Reading a nanobody interface with ImmR, one mutant at a time

An asparagine in a loop of ImmR, an HTH-type transcriptional regulator from Bacteroidota, sits among several backbone hydrogen bonds from the starting binder, a 125-residue nanobody. Every structure here is computed, and every change in binding is a computer's estimate for a predicted interface, not a measurement.

The target sequence, possibly one domain of the protein: METQALKELGRIIREKREEKGLTQIEVADKAELDRNYIGMVERGERNPSYLSLIKIAKGLNITVDQLIKP

The starting nanobody: QVQLVESGGGSVQAGGSLRLSCAASGSTYIILAMGWFRQAPGKEREGVAALLLVSGRTYYADSVKGRFTVSLDNAKNTVYLQMNSLKPEDTALYYCAALTLSPESDSTSGEYNYWGQGTQVTVSA

Co-folded model of the target and the binder:
Amino acid sequence: METQALKELGRIIREKREEKGLTQIEVADKAELDRNYIGMVERGERNPSYLSLIKIAKGLNITVDQLIKP
Amino acid sequence: QVQLVESGGGSVQAGGSLRLSCAASGSTYIILAMGWFRQAPGKEREGVAALLLVSGRTYYADSVKGRFTVSLDNAKNTVYLQMNSLKPEDTALYYCAALTLSPESDSTSGEYNYWGQGTQVTVSA
């Protein structure tokens, strides 16, 4: 139960990124985050802060609600 | 930053039903998942049910599948646990918990980090 939420958040981020045709590095560059960071979040290896999630959403050109609300 | 308040506990005879509520307040926009846990005297706390707010997916312990249903009222920031066909073995202190985005800076923790005070459920034979 405990780790599934981070893996699901990561899966959702990956889906949105792939829908946009963007690489992890392209999203990281647009979000002004470390180039490996997107991959770590997508694999459920990081619990981002809300601020970091806003940056990811901007890098994907979507709203943060599309990442954390059903 | 997040507060959780459980309600709906009580005593019921075996075969009966109860509905637990967990109202979340504070910075609820950071919640990724809400779960129900229980602890009987002398036993370890165990996960009962969870709802992942990020996807809507639900998870249940094998011992409660088909009898318990977790649901969400987004407008009220409230998660429910409908408990049907209750057994004496379901007697425990039931806790609501939330797993959130990291409150300050990024972390690696996937553990539930906010907990309610618990509500007692007692099922008599």

Numbering runs sequentially along each chain, not by an antibody scheme. Target residues are marked as such, and all others belong to the binder.

The asparagine is target N47. The binder's CDR3 loop runs alongside it, with D106 hydrogen bonding to target Y37, S49 and S52. In CDR1, Y29 and I30 rest on target Y50. CDR2 meets the target's first helix, where R57 forms a salt bridge with target E8. Each mutant is made from, and compared with, the baseline, meaning the best design so far.

1. Suppose G110A+Y112W were present. Would the nanobody be predicted to become a poorer binder? No, about as good as before. In CDR3, alanine turns glycine's faint contacts into packing on target L6. Tryptophan keeps the tyrosine's contact with target E2, adds a hydrogen bond to it and reaches target M1. Meanwhile, the R57 salt bridge and two packing contacts with the first helix disappear, so gains and losses may cancel. The baseline is unchanged.

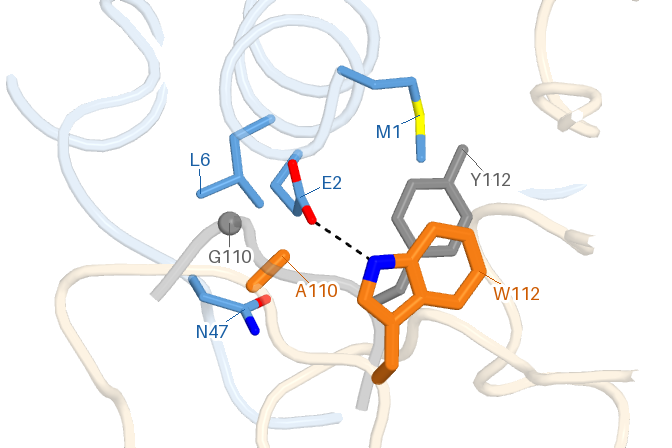
Y112W and G110A near target M1, E2, L6 and N47, with old side chains in gray, new ones in orange and target residues in blue. Here and below, any dashes link polar atoms that lie close in one sampled model; the discussion ignores those that don't recur across predictions.

2. If E104D were the only difference from the baseline, would predicted binding remain the same? Yes, essentially. This CDR3 glutamate only grazes target S49, as does the aspartate that replaces it. Shortening the side chain while keeping its charge probably matters little at such a loose contact. The substitution is set aside.

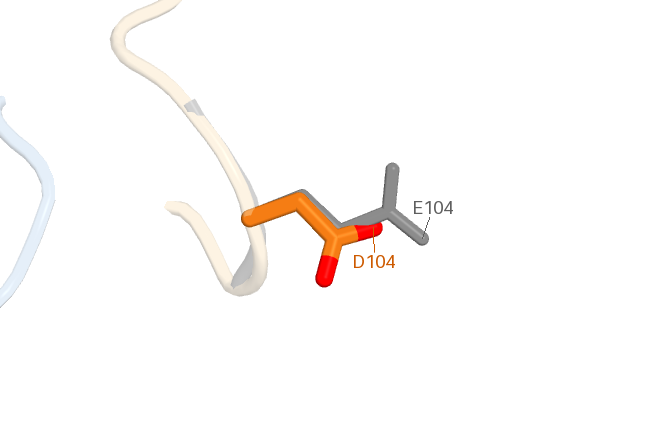
E104D, with no target residue near enough to be drawn.

3. Should we expect L32S+A50V+T108H to boost binding? No, expect a steep decline. In the baseline, L32 of CDR1 packs against target L9, A50 of CDR2 against target M1, and T108 of CDR3 against target R46. The mutant has no reliably predicted binding position, so its contacts cannot be read. Losing a hydrophobic leucine or crowding either smaller site could be responsible. None of the three is kept.

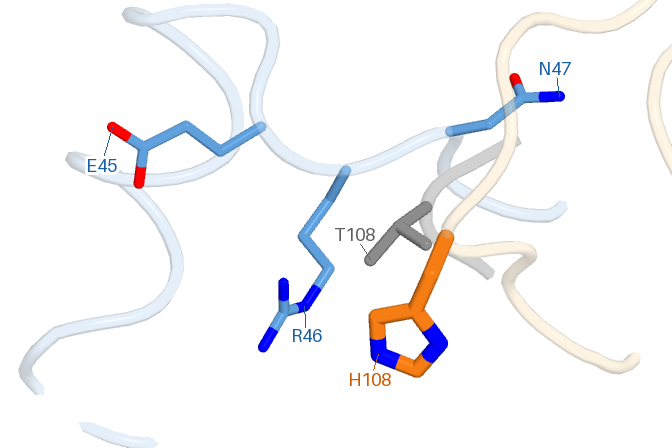
T108H with target E45, R46 and N47.

4. May I ask whether A50L+L101I is bad news for predicted binding? Yes, it's bad news. Leucine at 50 reaches target Q4 as well as M1. In CDR3, isoleucine at 101 keeps the contacts with target P48, Y50 and L53 and adds target S49. However, Y29 leaves target Y50, and S109 loses its backbone hydrogen bond to target N47. The altered shapes may shift the neighboring loops, and the baseline stands.

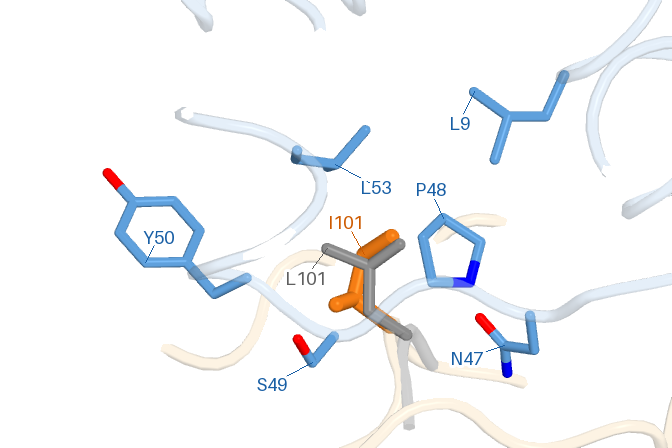
L101I among target L9, N47, P48, S49, Y50 and L53.

5. What happens to predicted binding when the nanobody carries L99N+G110Y? It probably stays level. In CDR3, the polar asparagine gives up leucine's packing on target A5. The tyrosine, far larger than glycine, covers target E2, A5 and L6 and hydrogen bonds to target T3. One position may be making up for the other along the start of this helix. The pair is not carried forward.

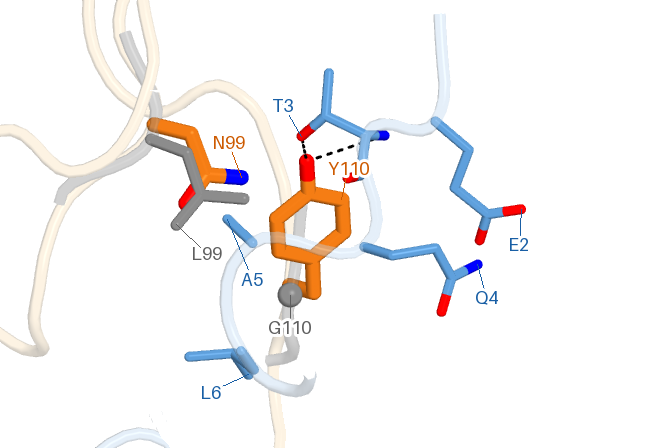
G110Y and L99N beside target E2, T3, Q4, A5 and L6.

6. True or false: the S105R mutant is predicted to outbind the baseline. True, it comes out ahead. Both serine and arginine at this CDR3 position merely brush target S49, while L52 loses its contact with target Q4 and Y112 its packing on target E2. The contacts do not explain the gain, though an effect on loop shape or overall charge is conceivable. S105R enters the baseline.

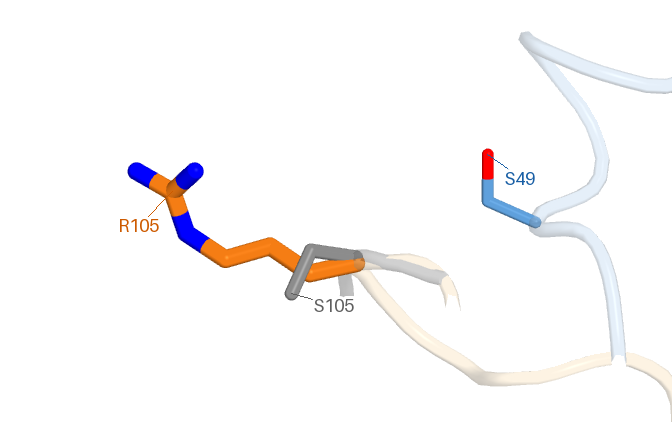
S105R near target S49.

7. Suppose E104D+S109N+G110K were present. Would the nanobody be predicted to bind more poorly? No, it would bind better. D104 still only grazes target S49, and N109 keeps serine's backbone hydrogen bond to target N47. K110 lightly touches target G44 in addition to L6, while L99 loosens from target A5. These small changes offer no clear explanation. E104D was neutral alone on the earlier baseline, which hints at the other two without separating them. All three are carried forward.

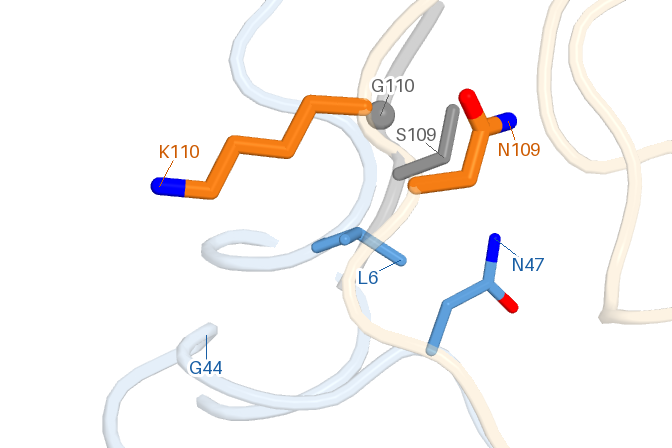
S109N and G110K with target L6, G44 and N47.

8. If P103T were the only difference from the baseline, would computed binding remain the same? Yes, about the same. This CDR3 proline has no lasting contact with the target, and threonine just skims target S49. V54 and S55 gain contacts with target E8, to no net benefit. The loop seems to tolerate losing proline's rigid ring, but the baseline keeps P103.

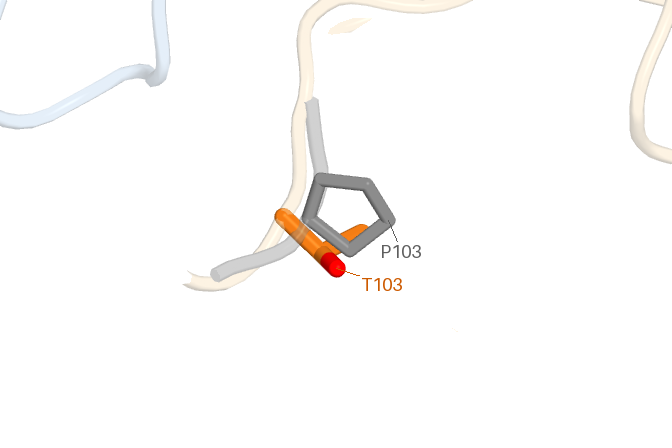
P103T, with no target residue close enough to appear.

9. Should we expect V54I+T108G+K110G to boost binding? No, expect a large decline. In CDR2, isoleucine extends valine's contact with target I12 to target E8, L9 and I68. In CDR3, however, glycine at 108 gives up the packing on target R46, and glycine at 110 makes only faint contacts. Y59 also loses its hold on target T3. Two new glycines may leave the loop beside target N47 too flexible, though the isoleucine cannot be cleared of blame. The mutant is dropped.

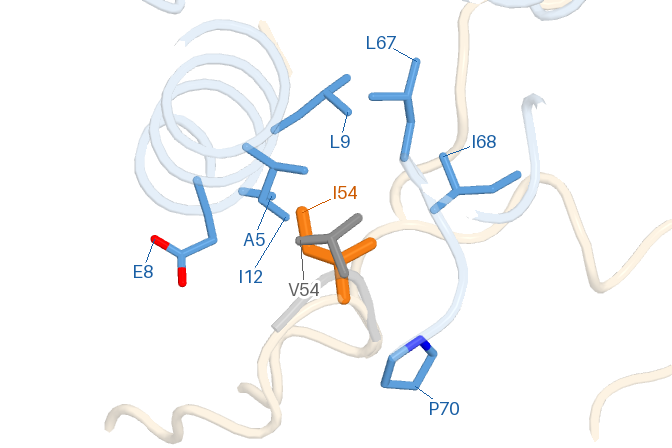
V54I among target A5, E8, L9, I12, L67, I68 and P70.

10. Is Y29F+Y112M bad news for predicted binding? Yes, it is. Phenylalanine lacks only tyrosine's hydroxyl, yet this CDR1 residue no longer packs on target Y50. Methionine at 112 loses the tyrosine's light contact with target M1 and T3. Elsewhere, Y59 leaves target T3, and S102 trades its backbone hydrogen bond with target N47 for one with target Y50. The binder appears to settle differently, and either substitution could be the cause. Both tyrosines stay.

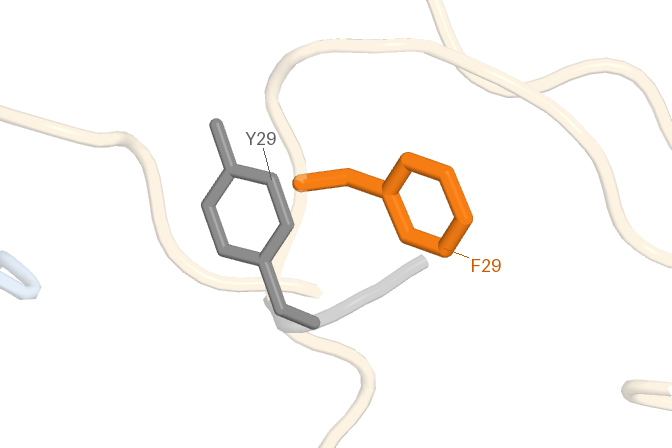
Y29F, with the old binder laid onto the new pose and no target residue near enough to be drawn.

11. What happens to predicted binding when the nanobody carries Y29F+Y59D? It probably deteriorates. F29 again fails to pack on target Y50. In CDR2, Y59 packs on target T3 and hydrogen bonds to its backbone, whereas the short, charged aspartate does neither. L101 also loses target L53. Weaker packing at both ends of the site is a plausible cause, and the baseline is retained.

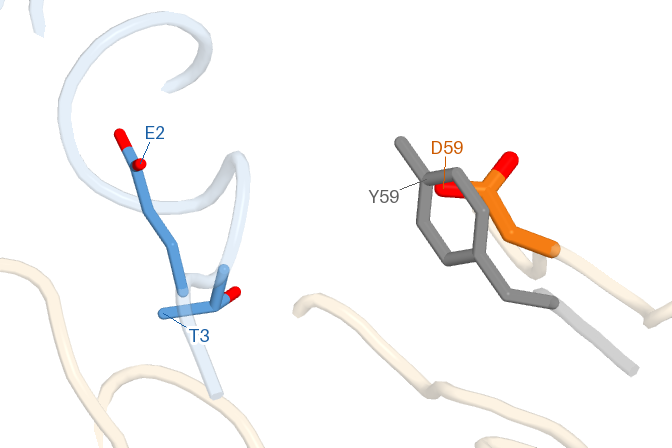
Y59D near target E2 and T3.

12. True or false: the S107L mutant is predicted to outbind the baseline. False, it falls behind. Leucine preserves this CDR3 position's backbone-to-backbone hydrogen bond with target N47 and even adds packing there. Farther away, L52 and Y59 lose target T3, while CDR2 gains contacts with target Q4 and E8. Since this substitution stands alone, it suggests that a small polar residue suits the space beside the asparagine better than a bulky hydrophobic one. S107 stays.

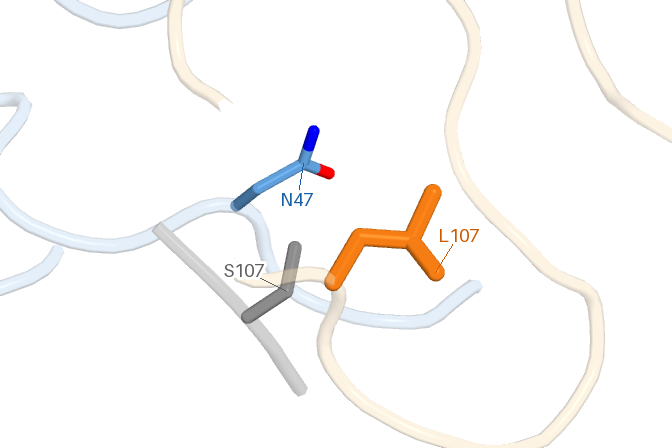
S107L beside target N47.

13. Suppose Y29A+I30V+Y59G were present. Would the nanobody be expected to become a poorer binder? Yes, a poorer one. Valine at 30 still packs on target Y50, but alanine at 29 leaves that ring and only brushes target I68. Glycine at 59 has no side chain to replace the tyrosine's contacts with target T3. Removing two aromatic rings probably costs useful surface, although their separate contributions are unknown. The baseline holds.

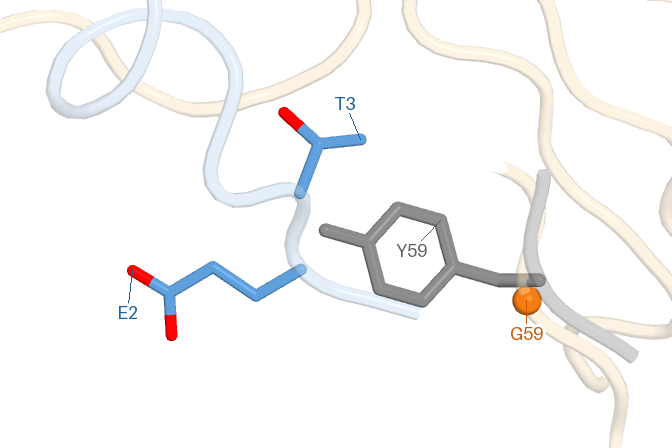
Y59G near target E2 and T3.

14. If L99F+T100S were the only difference from the baseline, would predicted binding remain the same? No, it would increase. L99 is barely in contact with target A5, whereas the broader phenylalanine packs against target T3, A5 and L6. Serine at 100 loses threonine's backbone hydrogen bond to target N47. Y59 lets go of target T3, while L32 gains target I68. Better filling of the space against the first helix is the likeliest explanation, though the serine is not tested alone. Both substitutions join the baseline.

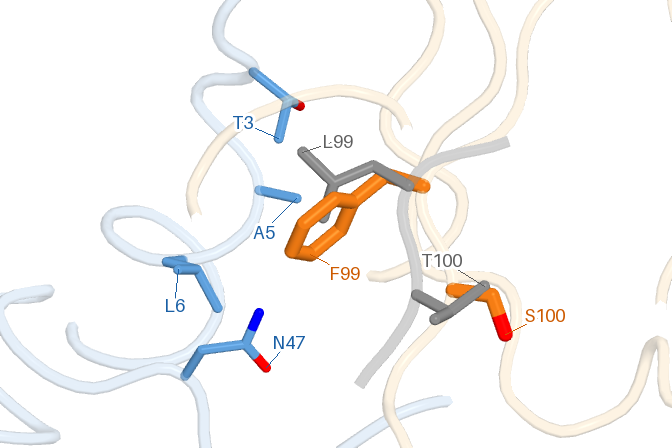
L99F and T100S with target T3, A5, L6 and N47.

15. Should we expect A33E+F99L+S100V to boost binding? No, expect a decline. In CDR1, glutamate turns alanine's faint contacts into packing on target T3 and A5, and hydrogen bonds to the backbone of target Q4 and A5. Leucine at 99 keeps target T3 and L6 but loses A5, and neither residue at 100 holds a steady contact. Y29 leaves target Y50, while L32 and V54 leave target I68. The lost packing and the cost of partly burying a charge may outweigh the new bonds. The mutant is set aside.

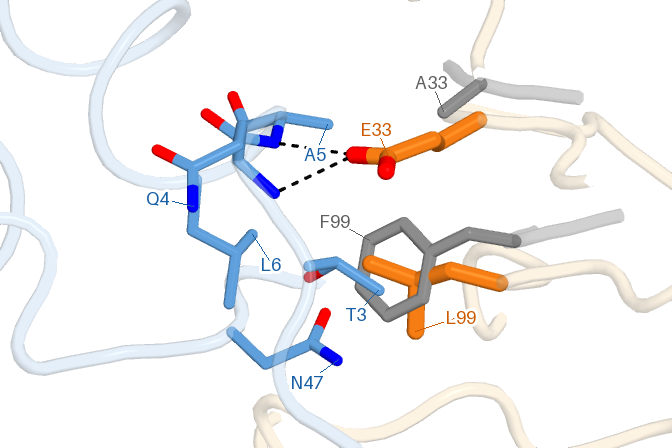
F99L and A33E with target T3, Q4, A5, L6 and N47.

16. May I ask whether S55E+S102E is bad news for computed binding? Yes, it's bad news. In the current baseline, S55 of CDR2 hydrogen bonds to target E8. Glutamate there gains a salt bridge with target R11 and packs on target I12, but puts its negative charge next to target E8. V54 also loses target L9 and I68. In CDR3, E102 keeps serine's backbone hydrogen bond with target Y50. Repulsion at position 55 is the more apparent suspect, and both serines stay.

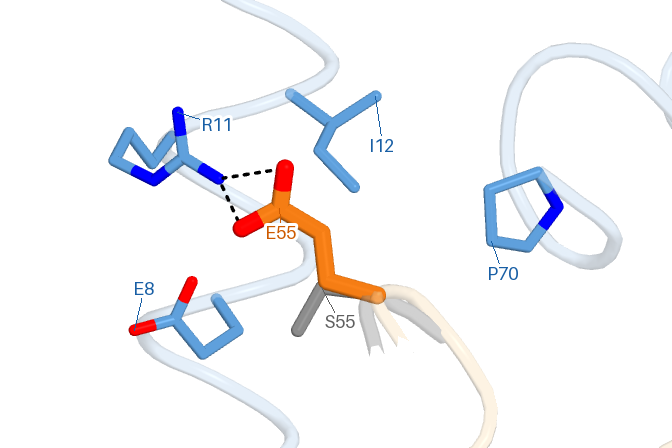
S55E among target E8, R11, I12 and P70.

17. What happens to predicted binding when the nanobody carries F99M+N109T+K110L? It probably deteriorates sharply. Methionine retains only target L6 of the three residues that F99 covers. T109 preserves the backbone hydrogen bond to target N47. In the current baseline, K110 packs on target E2 and L6 and makes a backbone hydrogen bond with target T3, but leucine keeps only the L6 contact. D104 also loses its packing on target L51. A weakened grip on the start of the target chain likely contributes, and the baseline stands.

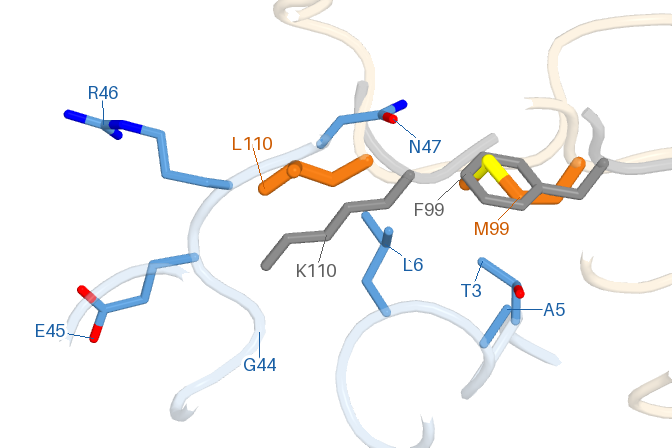
K110L and F99M with target T3, A5, L6, G44, E45, R46 and N47.

The best design overall is mutant 14, which carries L99F+T100S+E104D+S105R+S109N+G110K and is predicted to bind far better than the starting nanobody.

Its sequence: QVQLVESGGGSVQAGGSLRLSCAASGSTYIILAMGWFRQAPGKEREGVAALLLVSGRTYYADSVKGRFTVSLDNAKNTVYLQMNSLKPEDTALYYCAAFSLSPDRDSTNKEYNYWGQGTQVTVSA

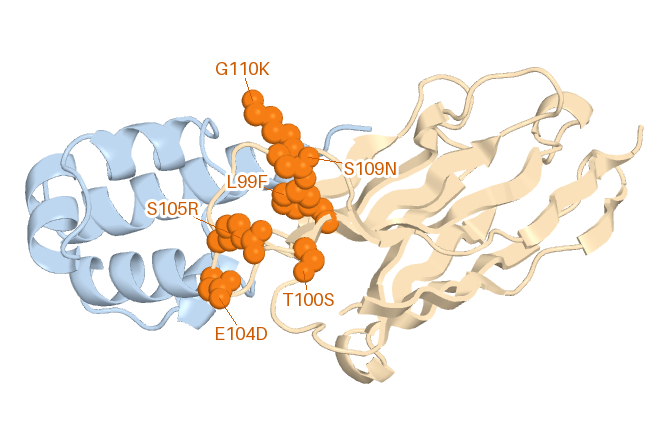
The whole final complex, with the target in pale blue, the binder in pale orange and the side chains that differ from the start as orange spheres.

For this target, the predictions favor a binder that covers the first helix while following the loop around target N47. At the helix, they favor aromatic F99 against target T3, A5 and L6, with K110 and Y112 along the target's first residues. L52, V54 and Y59 supply further packing, while small polar S55 and positive R57 meet target E8.

Along the loop, D106 hydrogen bonds to target Y37, S49 and S52, and S107 and N109 bond to target N47. Beyond it, the backbone of S102 and P103 bonds to the start of the next helix. Y29 and I30 cover target Y50, and leucines 32 and 101 meet target I68 and L53. Arginine is favored over serine at 105, for reasons the contacts leave open.

The predictions disfavor leucine at 107. Less certainly, because these substitutions come in groups, they also disfavor an acid beside target E8, paired glycines at 108 and 110, and replacing the tyrosines at 29 and 59. Extra contacts at one position are a poor guide unless the rest of the modelled interface holds.